This site on a DUF4404 domain-containing protein from Planctomycetia poses a problem of charge and fit. It is mostly helical, with glutamates and an aspartate set among glutamines and small alanines. A binder has to offer those acids partners that can compete with water, while lying close to a surface with few large hydrophobic side chains.

Target: MPERIAKLQATIEELQAELASLETVDNETRAVLESAVDEIQAALHKEQHAGLDESTLITKLRDSAEQFEASHPTLFGIVSRTIDALGQMGI

Starting antibody Fv: VH: DVQLQESGPSLVKPSQTLSLTCSVTGDSVTSRIWSWIRKFPGNRLEYMGYVNIDGRTFYNPSLKSRISITRDTSKNQYYLDLNSVTTEDTATYYCANQNLDYWGQGTLVTVSA VL: DIVLTQSPATLSVTPGNSVSLSCRASQSVRNRLHWYQQKSHESPRLLIKAASTLASGIPSRFSGSGSGTDFTLSINSVETEDFGMYFCQQDQHSPVTFGGGTKLEIK

Computed backbone of the complex, before any changes:
């Protein structure tokens, strides 16, 4: 599904750009989000998106998002859209 | 594939506003993050800023009071405005996507009296 | 701002020989270090993404290594079309920054 891949690409661009600008998110949260960005971008770059473990990524991202929903609403919004895009890759 | 093309004046006088257009084909200007970069004489590259999918902007702090990046969805274009230019703003200006894997051909803008 | 220091500034090489170009960051950029080639009158061309991933359409004689602050671009058996400018770029920390470049020229 090229549209679903393009949506994931755009959302992960947003997440990476937001992470690069943030100064105040805790190190553990940043590491989880950076690891997810790295994994997704590597899969998209190699056009090997079928090797992406969407359910594991969704679980990690959802658990992490609880830590910053109130303090970082923009980041939370981007992560929520990333979760949605990952969920649609499995169809 | 995505194609980017810069357009605008090649000569701007000091104290004026430098205004450039990037025409985007092969993708929507609202579907990605779009950037401006410039290359000075002597091969120094400077990232200028971007416009995000939702329309929020980031500007390099070195330019923050002088730069504006906007877009027009009906024309599928985005724009650079740089105010109060000096000869130090003479450079080749590029538009690019945020990942910097698609670049325009670049346009030389000379700031001279 | 993250300073990327490239060395050497100019590298002269005979075609067929191999070279390595250095990029050093003023603080860690993790793996978010990218390499570009720019030939005269052309736009920059992405060679290596994320320290070591070869970009689409780039010959396998190019490779990248490193993480954190020290990065290397290697070109095995340099060909005549490889001469030009090489830049590193980081996007781990805002703003995005570029190195000062290495000019690869024929010896």
């Amino acid at each position: 599904m090229p549209e679903r891949i393009a949506k994931l690409q755009a959302t992960i661009e947003e997440l990476q750009a937001e992470l690069a600008s943030l100064e105040t998110v805790d190190n553990e949260t940043r590491a989880v989000l950076e690891s997810a960005v790295d994994e997704i971008q590597a899969a998209l770059h190699k056009e090997q998106h079928a090797g992406l473990d969407e359910s594991t990524l969704i679980t990690k991202l959802r658990d992490s998002a609880e830590q910053f929903e109130a303090s970082h609403p923009t980041l939370f919004g981007i992560v929520s859209r990333t979760i949605d895009a990952l969920g649609q890759m499995g169809i | 594939d995505v194609q980017l093309q810069e357009s605008g004046p090649s000569l701007v006088k000091p104290s004026q506003t430098l205004s450039l257009t990037c025409s985007v084909t092969g993708d929507s200007v609202t579907s990605r993050i779009w950037s401006w970069i410039r290359k000075f004489p002597g091969n120094r590259l400077e990232y200028m800023g971007y416009v995000n999918i939702d329309g929020r902007t980031f500007y390099n702090p070195s330019l923050k009071s002088r730069i504006s990046i906007t877009r027009d969805t009906s024309k599928n274009q985005y724009y650079l405005d740089l105010n109060s230019v000096t000869t130090e703003d003479t450079a080749t200006y590029y538009c690019a996507n945020q990942n910097l894997d698609y670049w325009g051909q670049g346009t030389l803008v000379t700031v001279s009296a | 701002d993250i300073v990327l220091t490239q060395s050497p500034a100019t590298l002269s090489v005979t075609p067929g020989n191999s070279v390595s170009l250095s990029c050093r960051a003023s603080q860690s950029v993790r793996n978010r270090l990218h390499w570009y080639q720019q030939k005269s009158h052309e736009s920059p061309r992405l060679l290596i993404k994320a320290a070591s991933t070869l970009a689409s359409g780039i010959p396998s004689r190019f490779s990248g290594s490193g993480s954190g602050t020290d990065f290397t671009l290697s070109i095995n058996s340099v060909e005549t079309e490889d001469f030009g400018m090489y830049f590193c770029q980081q996007d781990q920390h805002s703003p995005v920054t570029f190195g000062g470049g290495t000019k690869l020229e024929i010896k």

All structures here are predictions, and every effect on binding is computed from them rather than measured. Numbering runs sequentially along each chain. Binder residues are marked VH or VL, and unmarked residues belong to the target. Each round is compared with the incumbent, the best design so far.

## Round 1

Taken together, VH Q98→W and VL R30→Y appear to disfavor predicted binding strongly. VH Q98 only grazes A17, whereas VL R30 forms salt bridges with E34 and D38. The variant has no reliable pose, and either the added bulk or the lost charge could be responsible.

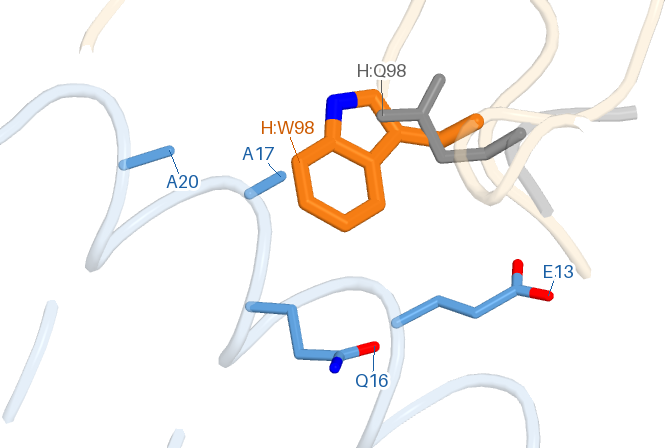
VH Q98→W near target E13, Q16, A17 and A20, with the old side chain gray, the new one orange and target residues blue. These views use one predicted model apiece and draw its polar contacts as dashes; only those that persist from model to model count as bonds in the text.

## Round 2

With VH R32→P and VL S94→H, the binder is predicted to bind far more loosely. VH R32 pairs with E13, and VL S94 lies against S21 with a backbone-to-backbone hydrogen bond to A20. Proline removes a charge and histidine may crowd a close approach, but no dependable complex emerges to separate these effects.

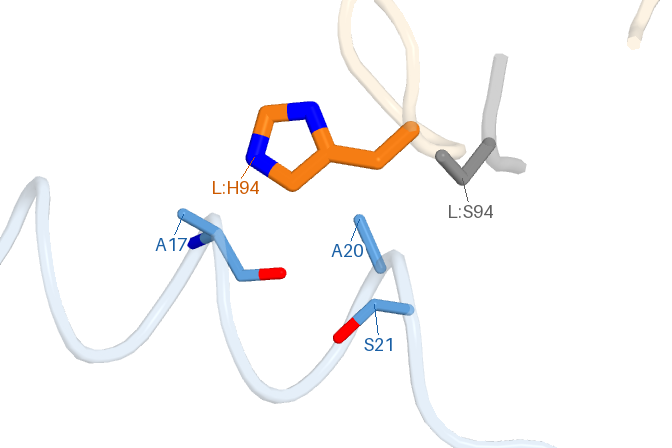
VL S94→H beside target A17, A20 and S21.

## Round 3

Modelled VL D91→E. Verdict: a large predicted loss. VL D91 makes a backbone hydrogen bond with Q16, and the glutamate variant cannot be placed with confidence. The charge is unchanged, which suggests that one extra methylene is hard to accommodate.

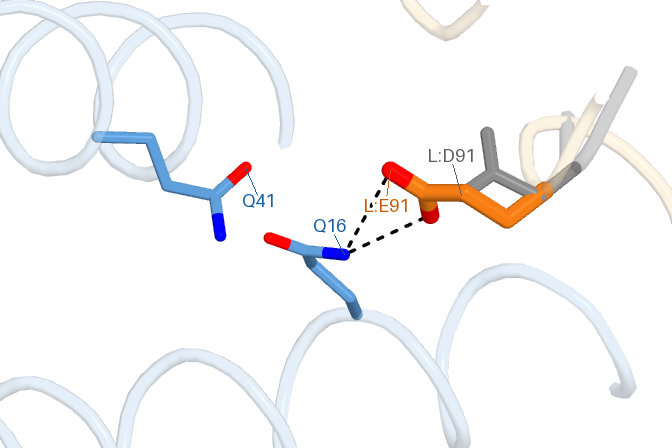
VL D91→E beside target Q16 and Q41.

## Round 4

On its own, VH R32→T appears to weaken predicted binding sharply. Threonine is short and neutral, so it cannot reproduce the salt bridge to E13. The pose becomes uncertain, implying that this ion pair helps anchor VH.

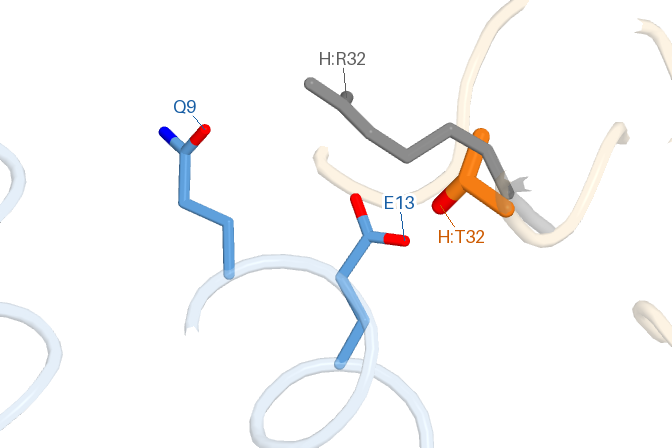
VH R32→T laid onto the incumbent's pose, with target Q9 and E13.

## Round 5

Once VH I33→R and VL D91→Y are made, the binder is expected to hold the target much more loosely. VH I33 rests against E13 and E14, so arginine might seem a natural partner, yet no credible pose results. Tyrosine also adds a ring at the VL contact with Q16, leaving the arginine's own effect unknown.

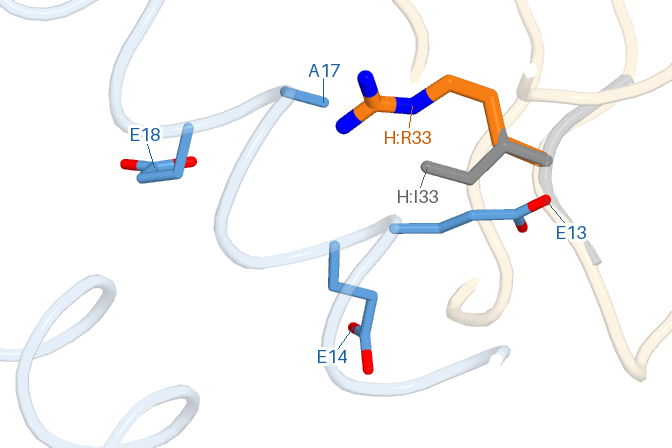
VH I33→R laid onto the incumbent's pose, with target E13, E14, A17 and E18.

## Round 6

Modelled VL R32→Q. Verdict: a steep predicted loss. The arginine lies along Q16 and hydrogen-bonds to Q41. Glutamine can also donate hydrogen bonds, but the binding mode is left unresolved, so reach or positive charge probably matters too.

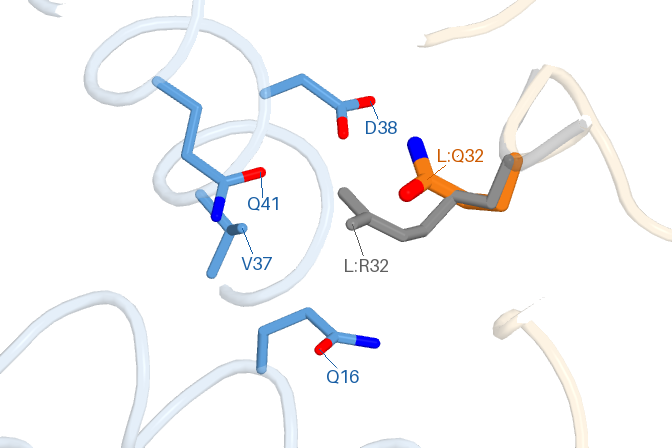
VL R32→Q laid onto the incumbent's pose, with target Q16, V37, D38 and Q41.

## Round 7

As a pair, VH I53→Y and VL D91→T appear to disfavor predicted binding heavily. VH I53 sits against A10 and E14, where a ring may be too large, and threonine puts a branched side chain at the VL contact with Q16. Without a trustworthy pose, neither can be singled out.

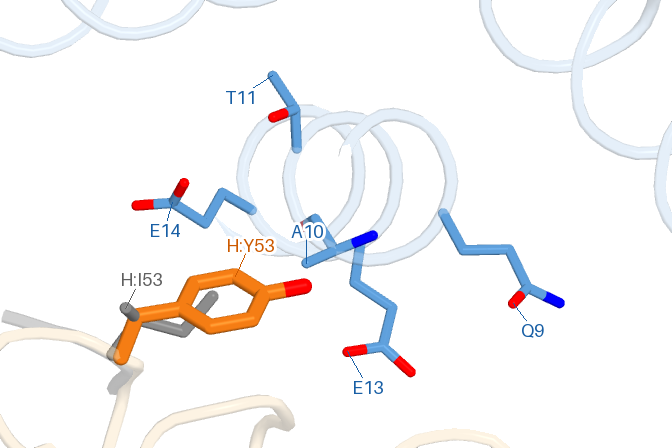
VH I53→Y laid onto the incumbent's pose, with target Q9, A10, T11, E13 and E14.

## Round 8

With VL R32→L, the binder is predicted to bind far less tightly and has no well-defined placement. Leucine could in principle cover part of Q16, but its side chain cannot hydrogen-bond to Q41. Nonpolar contact alone seems insufficient.

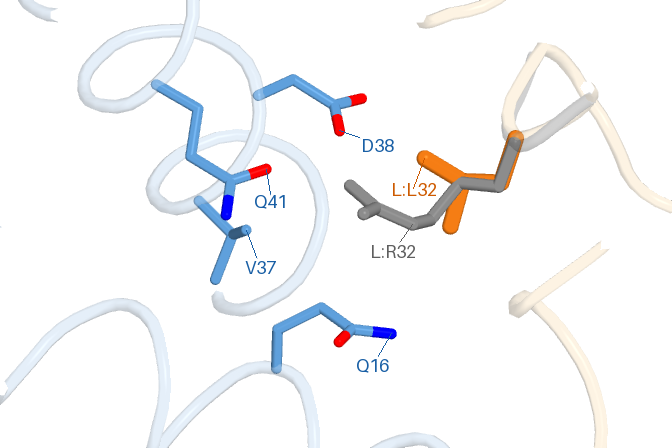
VL R32→L laid onto the incumbent's pose, with target Q16, V37, D38 and Q41.

## Round 9

Modelled VH N52→H with VL L54→F. Verdict: a large predicted loss. VH N52 just brushes E14, and VL L54 makes a backbone hydrogen bond with H45. Both replacements are aromatic and could disturb their loops, though the uncertain complex cannot confirm this.

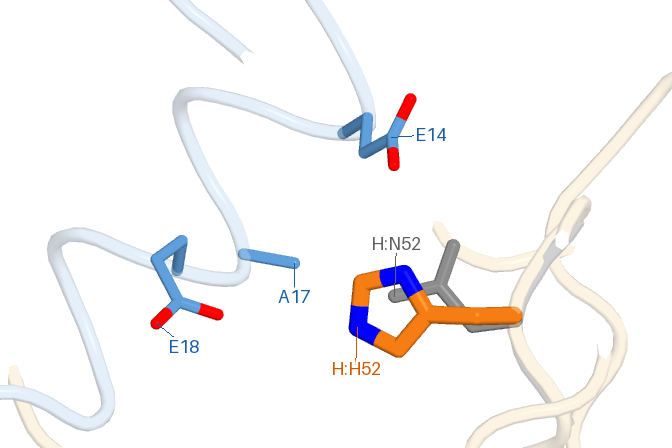
VH N52→H beside target E14, A17 and E18.

## Round 10

Taken together, VH S31→L and VL A55→Q appear to disfavor predicted binding. Before and after, the VH position makes only marginal contact with A10, as does the VL position with H45. The larger side chains gain nothing visible, and the contacts do not explain the decline.

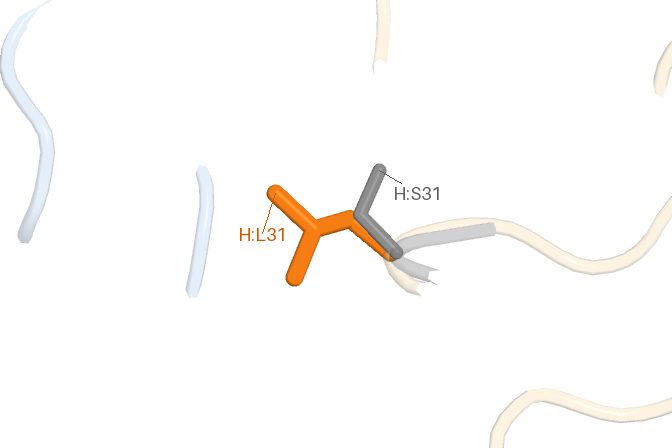
VH S31→L, with no target residue near enough to be drawn.

## Round 11

Once VH R32→D and VL Q92→L are in place, predicted binding is much looser, with no reliable pose. Aspartate would face E13 with a like charge, and leucine gives up the hydrogen bond from VL Q92 to E34. Round 4 suggests that losing the arginine could be enough.

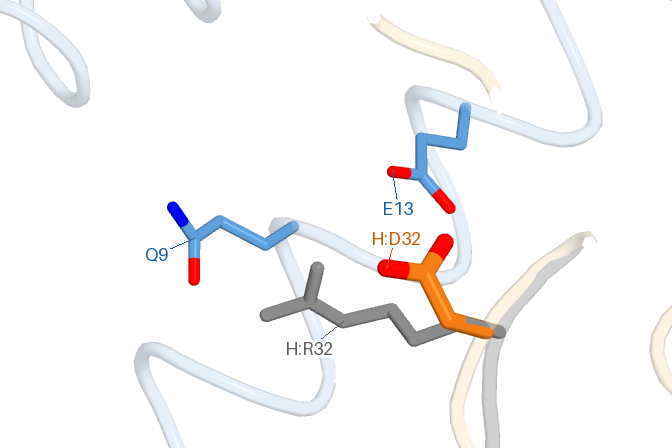
VH R32→D laid onto the incumbent's pose, with target Q9 and E13.

## Round 12

Modelled VH Q98→I. Verdict: a major predicted loss, leaving the pose in doubt. The glutamine's faint contact with A17 does not account for this. Since the variant with tryptophan here also fares badly, the polar side chain may support the shape of CDR-H3.

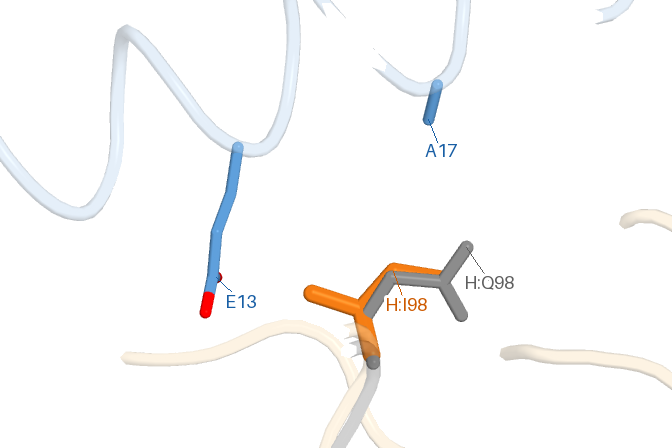
VH Q98→I laid onto the incumbent's pose, with target E13 and A17.

## Round 13

By itself, VH N52→K appears to disfavor predicted binding strongly. The asparagine hardly meets E14, and although lysine could in principle pair with that acid, no convincing complex forms. As with histidine, a larger residue may fit CDR-H2 poorly, whatever its charge.

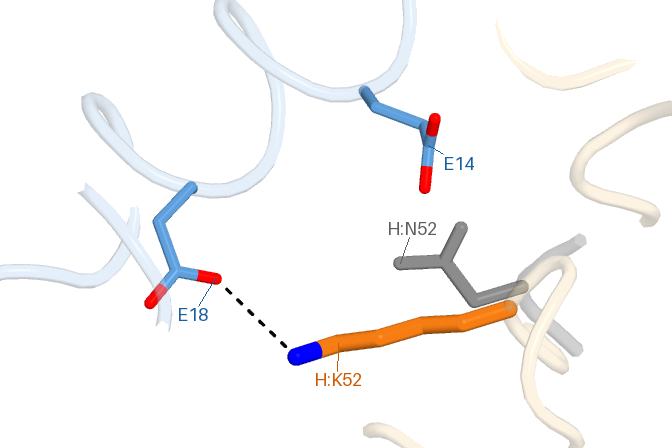
VH N52→K beside target E14 and E18.

## Round 14

With VL R32→G, the binder is expected to bind much more weakly, and its placement is unreliable. Glycine removes the side chain that meets Q16 and Q41. Alongside glutamine and leucine, this points to a need for arginine's combination of length and charged, hydrogen-bonding tip.

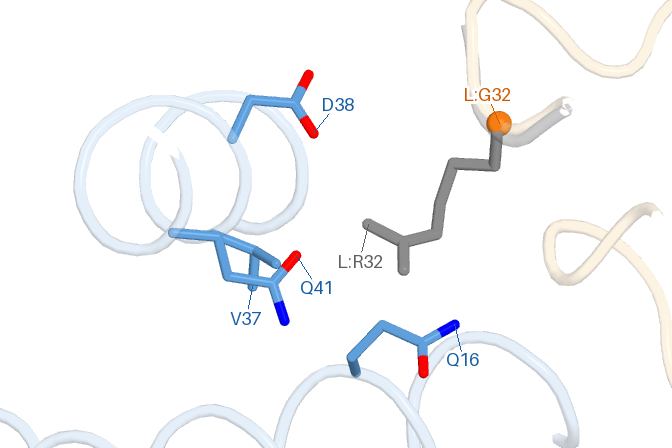
VL R32→G laid onto the incumbent's pose, with target Q16, V37, D38 and Q41.

## Round 15

Modelled VH I53→K with VL S94→R. Verdict: a large predicted loss, without a dependable pose. Lysine replaces compact packing against A10 and E14, while arginine adds bulk where the VL backbone meets A20. Either could spoil the fit. The starting design remains the incumbent.

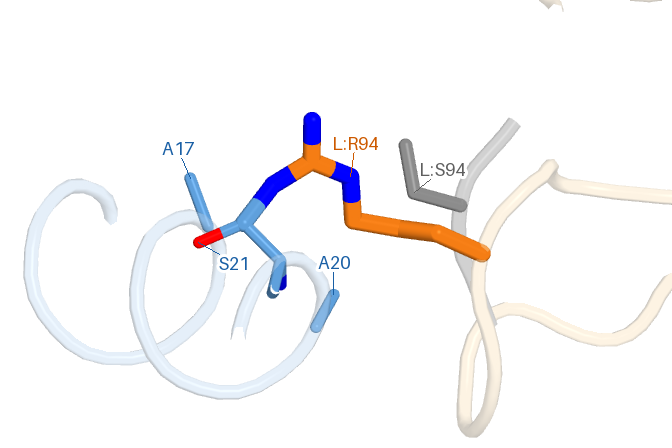
VL S94→R beside target A17, A20 and S21.

## Round 16

Taken together, VL T53→I and VL Q92→R appear to favor predicted binding. Isoleucine keeps threonine's contact with H45. Arginine replaces a hydrogen bond to E34 with packing and a salt bridge, despite approaching the target's own positive R30.

Elsewhere, VL N31 gains a hydrogen bond to D38, and VL S94 trades packing on S21 for a hydrogen bond. The new ion pair is a plausible contributor, but neither substitution is tested alone. Both carry forward in the new incumbent.

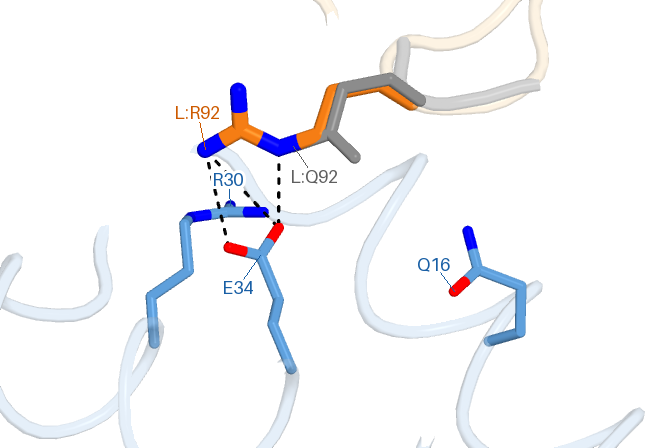
VL Q92→R beside target Q16, R30 and E34.

## Round 17

Once VH Y50→R is made, the binder is predicted to bind more tightly. Tyrosine lies against A17, whereas arginine hydrogen-bonds to S21. It forms no salt bridge, so the benefit probably comes from that polar contact, perhaps helped by general attraction to an acidic surface. The substitution joins the incumbent.

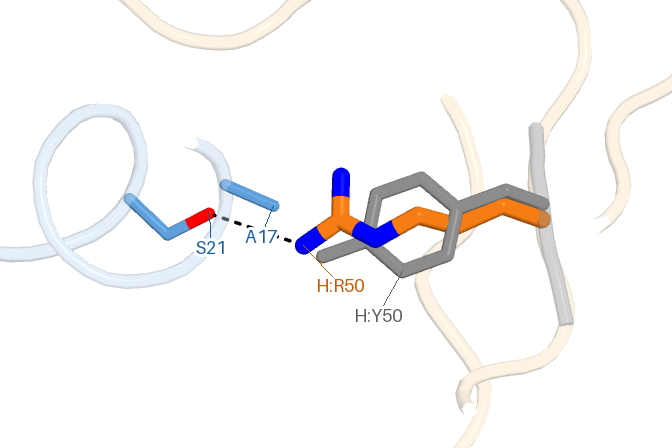
VH Y50→R beside target A17 and S21.

## Round 18

Modelled VL D91→S. Verdict: a predicted loss. The backbone hydrogen bond with Q16 disappears, and serine only skims Q16 and A20. VL R32 gains a salt bridge to D38 but loses its hydrogen bond to Q41, and VH R32 loses its salt bridge to E13. Aspartate may therefore help set the alignment of both chains, and it stays.

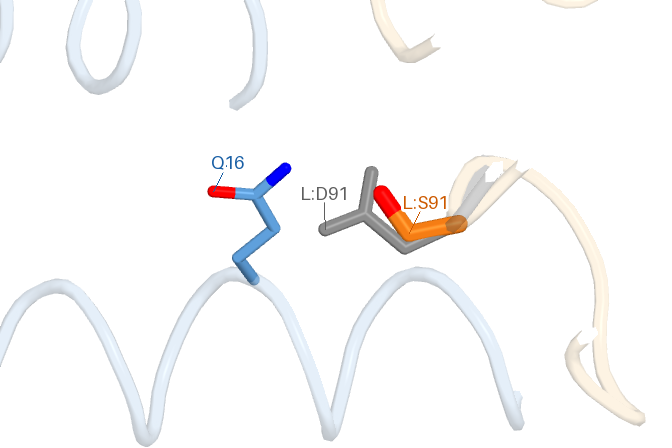
VL D91→S beside target Q16.

## The resulting design

The best design is the round 17 incumbent, carrying VH Y50→R, VL T53→I and VL Q92→R. It is predicted to bind better than the starting design, with moderate confidence in the modelled interface.

Final sequences: VH: DVQLQESGPSLVKPSQTLSLTCSVTGDSVTSRIWSWIRKFPGNRLEYMGRVNIDGRTFYNPSLKSRISITRDTSKNQYYLDLNSVTTEDTATYYCANQNLDYWGQGTLVTVSA VL: DIVLTQSPATLSVTPGNSVSLSCRASQSVRNRLHWYQQKSHESPRLLIKAASILASGIPSRFSGSGSGTDFTLSINSVETEDFGMYFCQQDRHSPVTFGGGTKLEIK

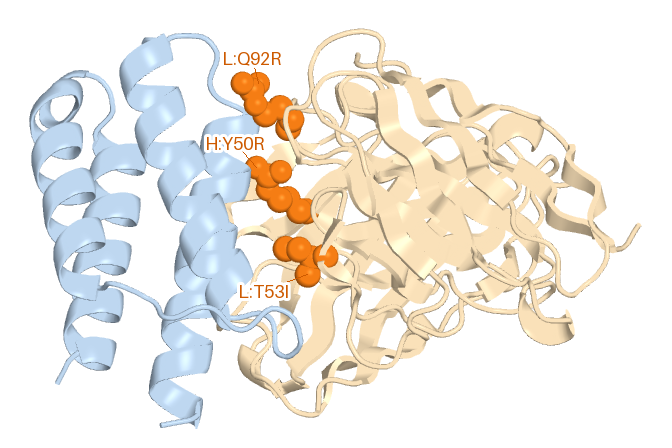
The whole final complex, with the target pale blue, the binder pale orange and side chains that differ from the start as orange spheres.

## What the target wants

The predictions favor arginines that reach specific partners: VH R32 to E13, VH R56 to E18, VL R30 to E34 and D38, and VL R92 to E34. VL R32 and VH R50 instead hydrogen-bond to neutral Q41 and S21. Single substitutions support VH R32, VL R32 and VH R50 directly; the case for the others rests on contacts and, for the two VL positions, paired changes.

Compact hydrophobic residues supply packing, with VH I33 against E13 and E14, VH I53 against E14, and VL I53 against A42 and H45. Short polar residues suit the close approaches: VH N99 at E13, VL D91 at Q16, and VL S94 at A20 and S21. VL L54 adds a backbone hydrogen bond with H45.

The predictions argue against replacing either chain's R32, lengthening or shortening VL D91, or treating VH N52 and VH Q98 as free positions because they make little contact. Every variant that introduces an aromatic ring fares badly, though always with a second substitution. Even on this acidic surface, added positive charge is favored only where it appears to have room and a partner.